Substitutions in a minibinder against a single-stranded DNA-binding protein

The binder covers a surface of the single-stranded DNA-binding protein from a Saprospiraceae bacterium made up of a helix, a neighbouring strand and stretches of loop, mixing hydrophobic and charged side chains. All structures and binding effects described here are computed, and none has been measured.

Target sequence: MVNKVILIGNLGQDPEIRQFETNSVASFSLATSESYIDKAGQKQTITEWHRISVWGKAAEIVQKYLKKGSKVYVEGKLTYRKYTDTQGVERNVTEIKADNFRFLDSASSSGTSNFAPKDDEKPIDAPNFDESMDDLPF

Starting binder, 90 residues: SAEERRLERMLRRLRREILEAMQIIRMLRSMIRSLRRFLREADSDSEEARAARRVLRDAQRDLEMYEARARRLYREYRRVKRRLERLRAQ

The predicted pose of the binder on its target:
Amino acid sequence: MVNKVILIGNLGQDPEIRQFETNSVASFSLATSESYIDKAGQKQTITEWHRISVWGKAAEIVQKYLKKGSKVYVEGKLTYRKYTDTQGVERNVTEIKADNFRFLDSASSSGTSNFAPKDDEKPIDAPNFDESMDDLPF
Amino acid sequence: SAEERRLERMLRRLRREILEAMQIIRMLRSMIRSLRRFLREADSDSEEARAARRVLRDAQRDLEMYEARARRLYREYRRVKRRLERLRAQ
Repeated sequence: MVNKVILIGNLGQDPEIRQFETNSVASFSLATSESYIDKAGQKQTITEWHRISVWGKAAEIVQKYLKKGSKVYVEGKLTYRKYTDTQGVERNVTEIKADNFRFLDSASSSGTSNFAPKDDEKPIDAPNFDESMDDLPF
Repeated sequence: SAEERRLERMLRRLRREILEAMQIIRMLRSMIRSLRRFLREADSDSEEARAARRVLRDAQRDLEMYEARARRLYREYRRVKRRLERLRAQ
């Protein structure tokens, strides 16, 4: 089974961090936009907002370095939870639990940039390990 | 055996920790690249350049810390893996 989300967008607000006994989570909204030409020949823009959560030590890095407007690449999973609001109404929340995250240059956010994850930046590429890196099984 | 299962659990934990460290390393490297690009073009006396240098130094320090952590975790992973392999070969 596959549950995978890939997003490139801008943060809507500074990350909010919550601390637990053994873990941390950072939360923020991420805007993605898409443009198209409608039947009348006019350019239209659709913006979607995504709720992102980042857990563990990475949450601390997110809080420290990311701000409203930061452009980021996110990979993660869709998650769903329910809560009851202050008026007693049950609400559903869709969140993306990030498992891979990269900061993008703000200058490259002016539209469709040449951004793409490069092969030399794959998760399994370990920098500056000794000659025994080829023993690593994952 | 109980020892074999213990070593296998250790390997799974170490793998998760290595992957987490690598995620953070990639985040910091991408940020450092962006900051260095900005600083090449910026007026060295501007407030923006001064702020960027402070962030860059912090990111470089954090990167060194996580790179060292990843190297330590990887060495431990290899040590445990070799120990498991020897146990299975007896």

Each mutant is built on and compared with the reference, the best design so far, which begins as the starting binder. Residues belong to the binder unless marked as the target's.

Would you keep I25L+R33K+R71K or drop it? On the first helix, I25 has no steady partner and R33 grazes target E121. R71, on the second, has no steady partner either.

Result: Either way; predicted binding hardly shifts, and the reference stands. L25 and K71 meet target F138, and K33 grazes target D120. Y74 leaves target F129 as the binder moves, so gain and loss may cancel.

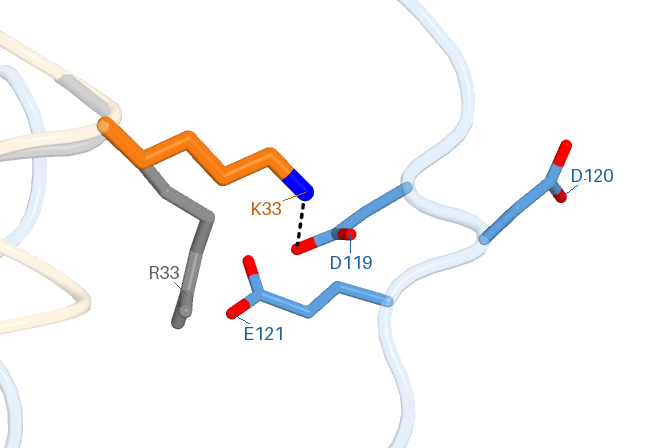
R33K near target D119, D120 and E121, with the old side chain in gray overlaid on the new pose, the new one in orange and target residues in blue. Throughout, dashed lines are the polar contacts of just the one model drawn; some don't hold up in repeat predictions, and the text doesn't count them.

With R26I+Y74K+R78K, would the binder hold the target more firmly? R26 hydrogen-bonds to target N100. On the second helix, Y74 rests against target F129 and R78 makes no lasting contact.

Result: Yes, more firmly in the prediction, and this becomes the reference. The binder shifts, I26 lies against target R102, and neither lysine finds a steady partner. Isoleucine may suit the hydrocarbon stem of that arginine better than another positive charge does, though its effect is not isolated.

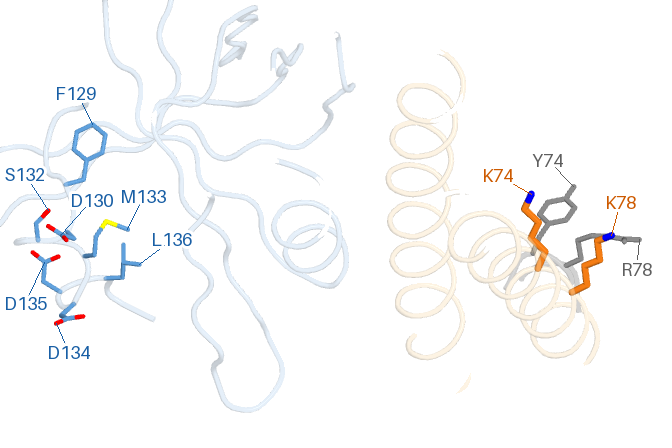
Y74K and R78K with target F129, D130 and S132 through L136.

Is M31E+R37K something I'd regret ordering? On the first helix, M31 nestles against target Y65 and F103, while R37 brushes target S106.

Result: Probably; predicted binding gets far worse, and the mutant cannot be placed reliably. The likely cost is burying a charged glutamate between aromatic rings.

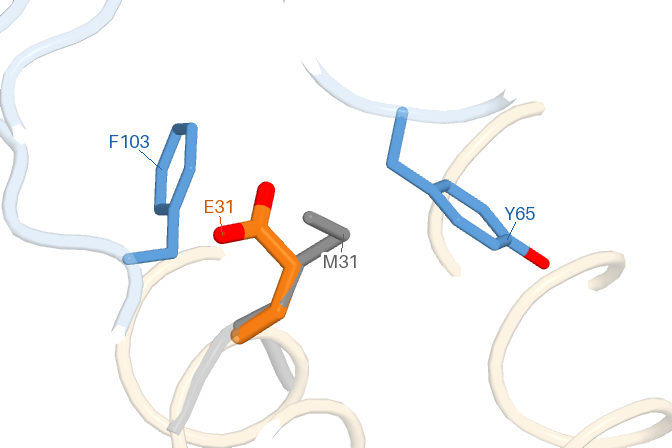
M31E laid onto the reference pose, beside target Y65 and F103.

Is binding enhanced by M31L+S34V? M31 touches target Y65 and F103, and S34, a helical turn along, also meets target F103.

Result: Yes, predicted binding is enhanced, and this becomes the reference. L31 keeps both aromatic partners, V34 reaches target F103, L104 and D105, and in the shifted pose R37 forms a salt bridge with target D105. Together, the branched hydrophobic side chains may fill this patch more snugly.

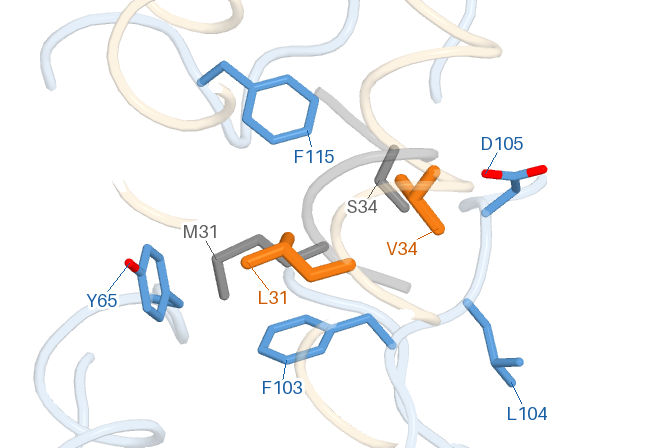
M31L and S34V with target Y65, F103, L104 and D105.

Would you keep I24F+M27F+E47K or drop it? I24 sits against target K57, A58 and I61, and M27 against target A58, I61 and F101. E47 skims target P117.

Result: Drop it; computed binding suffers greatly. F24 keeps the same neighbours, F27 spreads to target Y65 and F103, and K47 has no steady partner. The rings may wedge the first helix out of place, since E20 loses its hydrogen bond to the backbone of target K57.

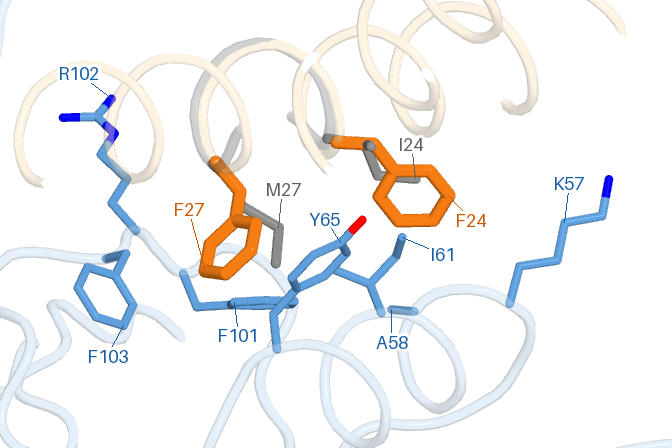
I24F and M27F near target K57, I61, F101 and F103, with the old binder overlaid on the new pose.

With E48K+D58Y, would the binder hold on more firmly? On the second helix, E48 lightly touches target G111, T112 and F115. D58 leans on target Y65 and hydrogen-bonds to it through its own backbone.

Result: No, the modelled hold is about as firm, and the reference stays. K48 only grazes target D135, and Y58 target Y65, suggesting that neither original acid is essential.

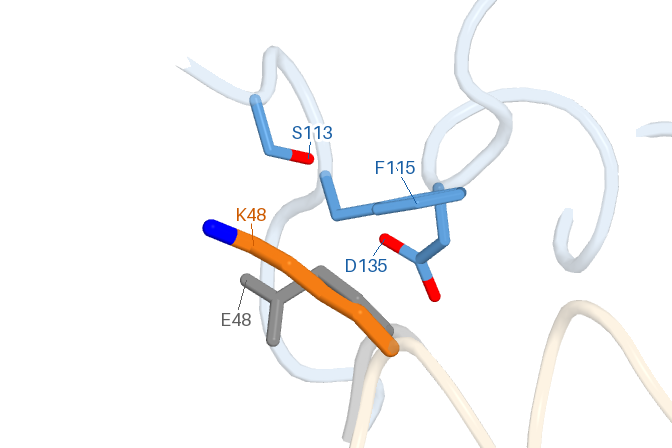
E48K near target S113, F115 and D135, with the old binder overlaid on the new pose.

Would I regret ordering Q23K+M27Y? Q23 brushes D99 and N100 on the target strand, and M27 lies among target A58, I61 and F101.

Result: Probably; binding is predicted to get much worse. K23 gains a hydrogen bond to the backbone of target D99, while Y27 keeps target I61 and F101 but loses target A58. A rigid ring may fit poorly at 27, although the lysine could share the blame.

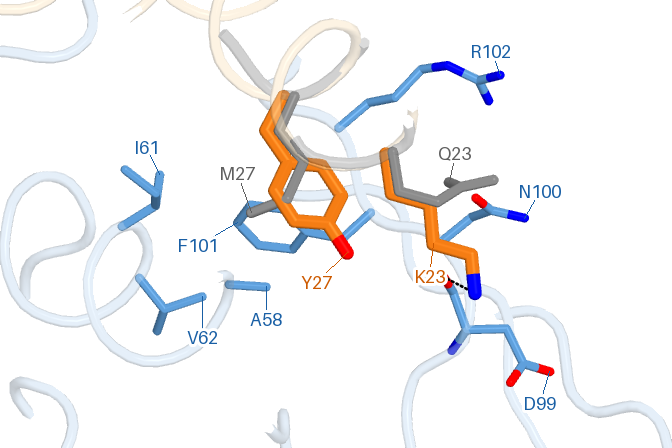
Q23K and M27Y with target A58, I61, D99 and F101.

Does L31M+A59V+D62E enhance binding? L31 contacts target Y65 and F103. On the second helix, A59 tucks against target Y65, while D62 hydrogen-bonds to that tyrosine and forms a salt bridge with target K64.

Result: No, computed binding is greatly diminished. The new residues keep the same partners, but target Y65 loses its contact with L28 and its hydrogen bonds to the binder backbone at 58 and 59. Longer or bulkier side chains may crowd the tyrosine.

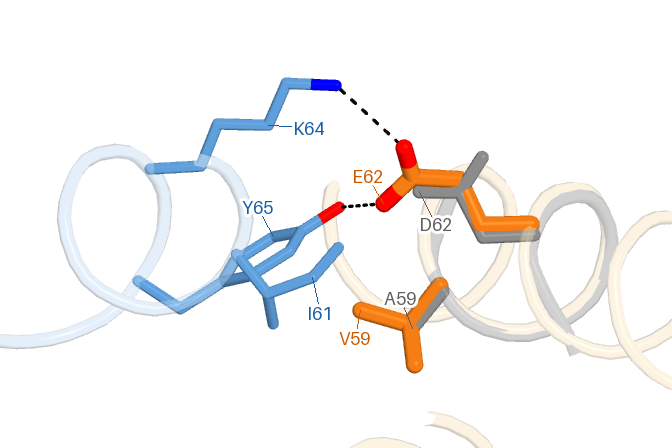
A59V and D62E near target I61, K64 and Y65, with the old binder overlaid on the new pose.

Would you keep L28R+F38V+E48D or drop it? L28 presses against target I61 and Y65, F38 against target F115, and E48 skims the same target loop.

Result: Drop it; predicted binding suffers badly, and no dependable pose emerges. Arginine brings charge into a hydrophobic contact and valine removes an aromatic ring, and either could be costly.

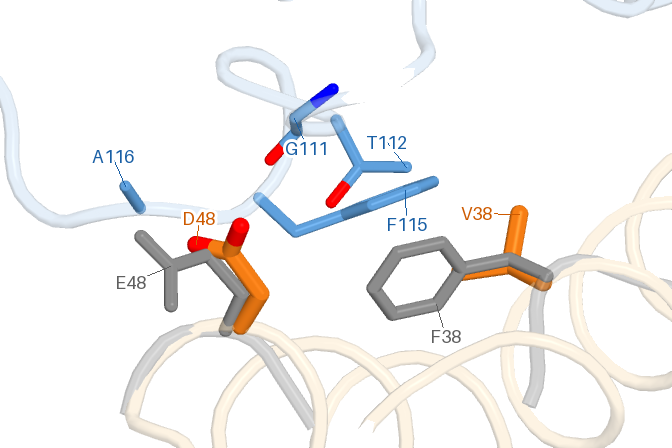
F38V and E48D laid onto the reference pose, near target G111, T112 and F115.

Would S30V+E48R+A59E give a firmer hold? S30 touches target R102 and hydrogen-bonds to the backbone of target F103. E48 grazes the loop around target T112, and A59 adjoins target Y65.

Result: No, the expected hold is far less firm, and the binder's placement is uncertain. Plausible causes are the lost serine hydroxyl and a charged glutamate forced against the tyrosine.

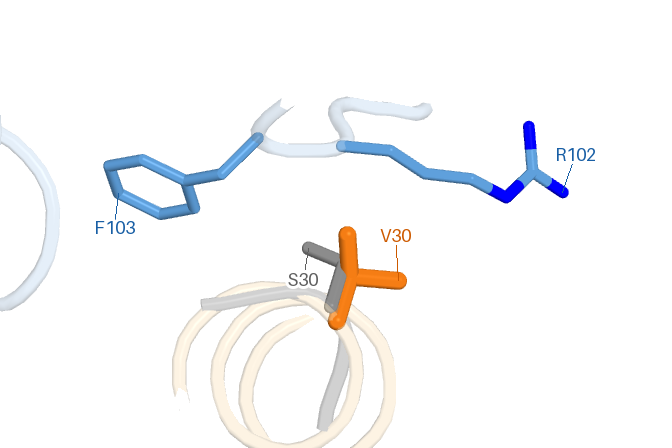
S30V laid onto the reference pose, beside target R102 and F103.

Is I24R+R37E+D58S an order I'd regret? I24 contacts target K57, A58 and I61, R37 pairs with target D105, and D58 meets target Y65.

Result: Probably; modelled binding gets far worse, with no trustworthy pose. Repulsion may contribute, as R24 would lie near positive target K57, and E37 near negative target D105.

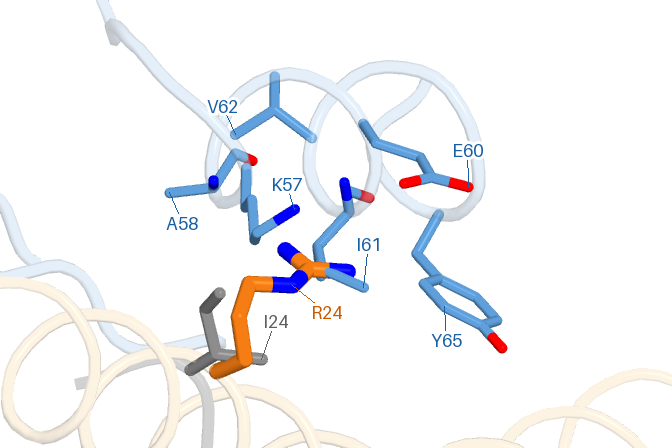
I24R laid onto the reference pose, near target K57, A58, E60 and I61.

Is binding enhanced by I26V+L31E+Y66F? I26 rests on target R102, L31 on target Y65 and F103, and Y66 just reaches target K57 and I61.

Result: No, predicted binding is sharply diminished, and the pose is unresolved. The substitutions at 26 and 66 are conservative, so suspicion again falls on glutamate in the aromatic patch.

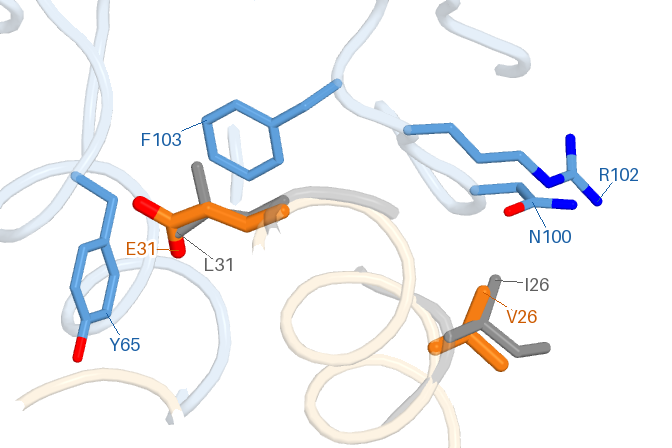
I26V and L31E laid onto the reference pose, near target Y65, R102 and F103.

Would you keep I24S+S30V or drop it? I24 covers K57, A58 and I61 on the target helix, while S30 bonds to the target backbone at F103.

Result: Drop it; computed binding suffers heavily, leaving no reliable arrangement to inspect. The pair probably removes hydrophobic cover from the helix and a hydrogen bond from the strand at once.

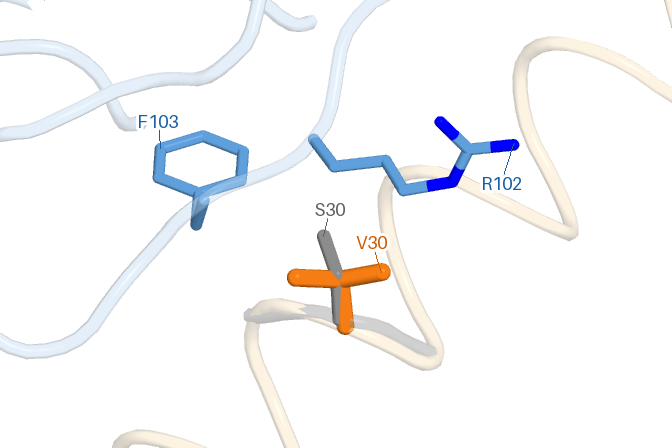
S30V from this mutant on the reference pose, with target R102 and F103.

With Q23T+E47L, would the binder grip more firmly? Q23 makes only glancing contact with target D99 and N100, as E47 does with target P117.

Result: No, about as firmly in the prediction, so the reference remains. T23 keeps the light touch and L47 has no steady partner, suggesting that both sit at the margin. Elsewhere, I18 and Y77 reach target F138 while L35 leaves target F115.

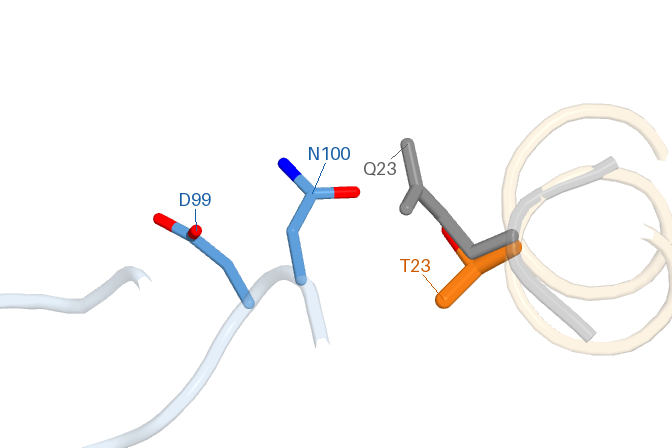
Q23T near target D99 and N100, with the old binder overlaid on the new pose.

Would I regret ordering L28T+L35V? On the first helix, L28 lies against target I61 and Y65, and L35 against target F115.

Result: Probably; predicted binding gets worse. V35 keeps its partner, but T28 only brushes target I61. Threonine seems too short and polar to replace leucine here.

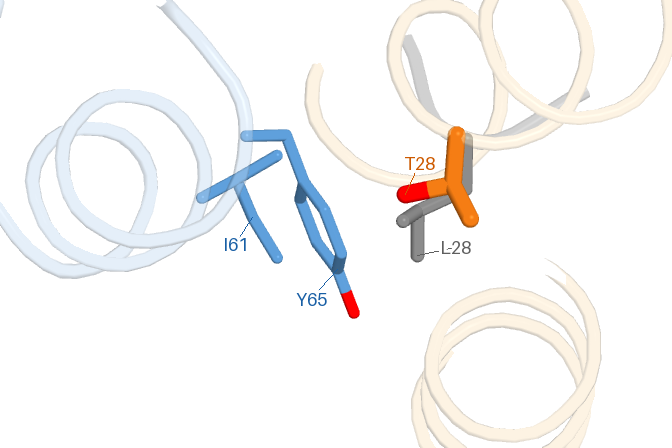
L28T with target I61 and Y65.

Does L28R+L35F enhance binding? Again L28 starts against target I61 and Y65, and L35 against target F115.

Result: No, modelled binding is greatly diminished, and no convincing pose is found. Both mutants carrying R28 fare this way, which points to charge at a hydrophobic site, though neither tests it alone.

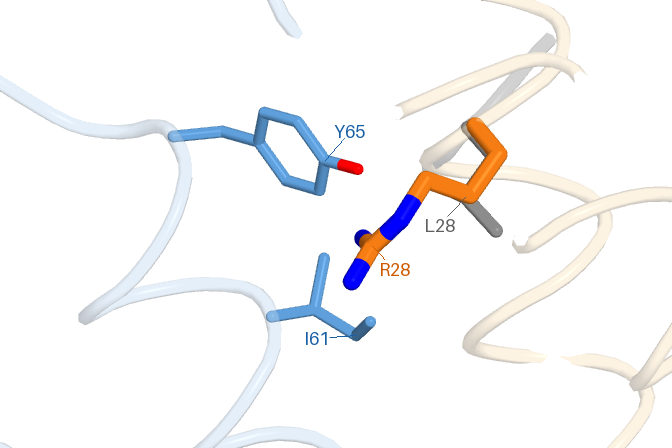
L28R laid onto the reference pose, beside target I61 and Y65.

Would you keep A51K+E67I or drop it? On the second helix, A51 grazes target F115 and E67 has no lasting target contact.

Result: Keep it; predicted binding improves, and this becomes the reference. I67 meets target E131, while K51 has no steady partner. The binder shifts, bringing R15, I18 and L19 against target F138 and taking L35 off target F115. A less negative binder may better accommodate the target's acidic tail, and both substitutions move the charge that way.

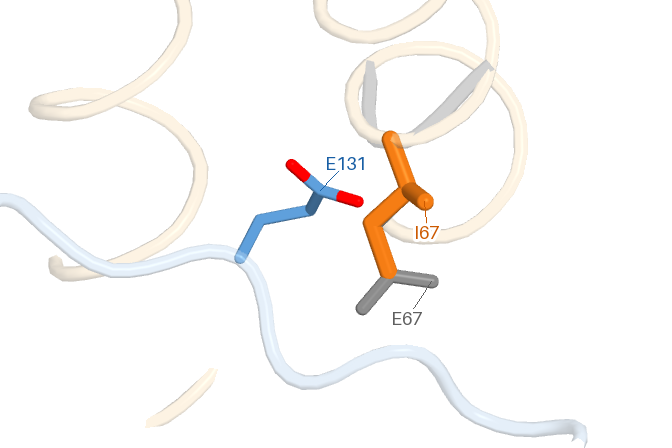
E67I near target E131, with the old binder overlaid on the new pose.

Would M27Q+L39I+R40W hold the target more firmly? M27 contacts target A58, I61 and F101. In the binder's loop, L39 skims target K118, and R40 target F115 and A116.

Result: No, the computed hold is about the same, and the reference is retained. Q27 keeps only target F101, I39 has no steady partner, and I67 leaves target E131, but W40 settles against target A116 and K118. Flexible glutamine may be tolerable at 27, or the tryptophan may offset a loss.

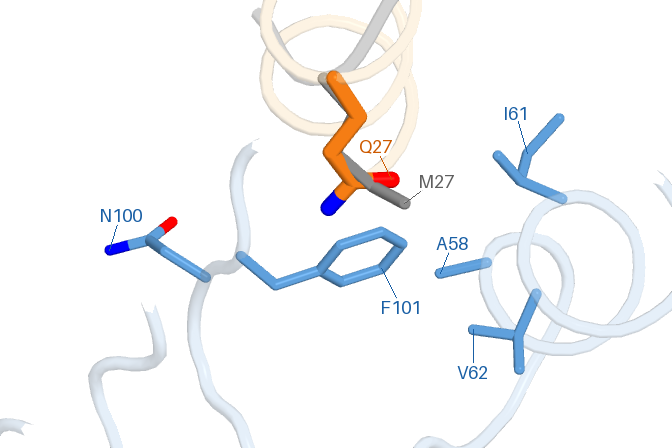
M27Q with target A58, I61 and F101.

Is I24W+A42V something I'd regret ordering? I24 fits against target K57, A58 and I61, while A42, in the loop, has no steady partner.

Result: Probably; expected binding gets far worse. W24 also reaches target E60, and V42 remains unengaged. The pose moves, breaking the hydrogen bonds from E20 to target K57 and from A59 to target Y65. Tryptophan is likely too bulky for this site.

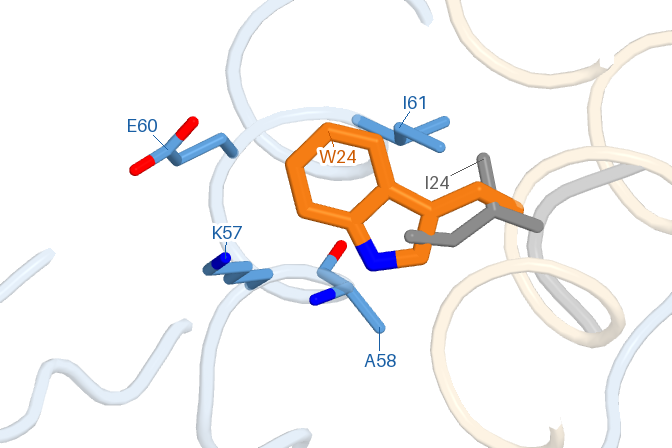
I24W near target K57, A58, E60 and I61, with the old binder overlaid on the new pose.

The best design overall carries R26I+M31L+S34V+A51K+E67I+Y74K+R78K. It is predicted to bind far better than the starting binder, with a confidently modelled interface.

Final sequence: SAEERRLERMLRRLRREILEAMQIIIMLRSLIRVLRRFLREADSDSEEARKARRVLRDAQRDLEMYIARARRLKREYKRVKRRLERLRAQ

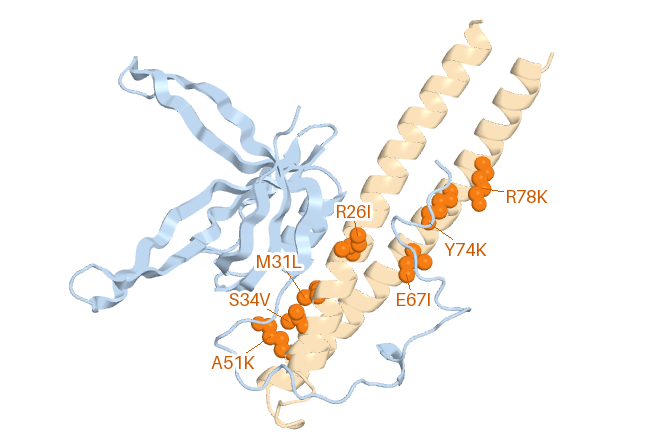
The whole final complex, with the target pale blue, the binder pale orange and side chains that differ from the start as orange spheres.

What does this target want from a binder? The predictions favor medium-sized hydrophobic side chains along the first helix: I24, M27, L28 and L31 over target I61, Y65, F101 and F103, flanked by I26 and V34. Glutamine at 27 is tolerated in one combination. Around this core, E20 and S30 hydrogen-bond to the target backbone, R37 and D62 pair with target D105 and K64 respectively, and a small A59 leaves room for target Y65.

Toward the target's acidic tail, the predictions favor hydrophobic and positive side chains. In the final model, I67, R71 and K74 meet target E131, while R15, I18, L19 and Y77 gather around target F138.

They disfavor charge at 24, 28, 31 and 59, aromatic rings at 24 and 27, small polar residues at 24 and 28, valine at 30, and added bulk around target Y65. Because every mutant combines substitutions, these preferences for individual positions remain inferences.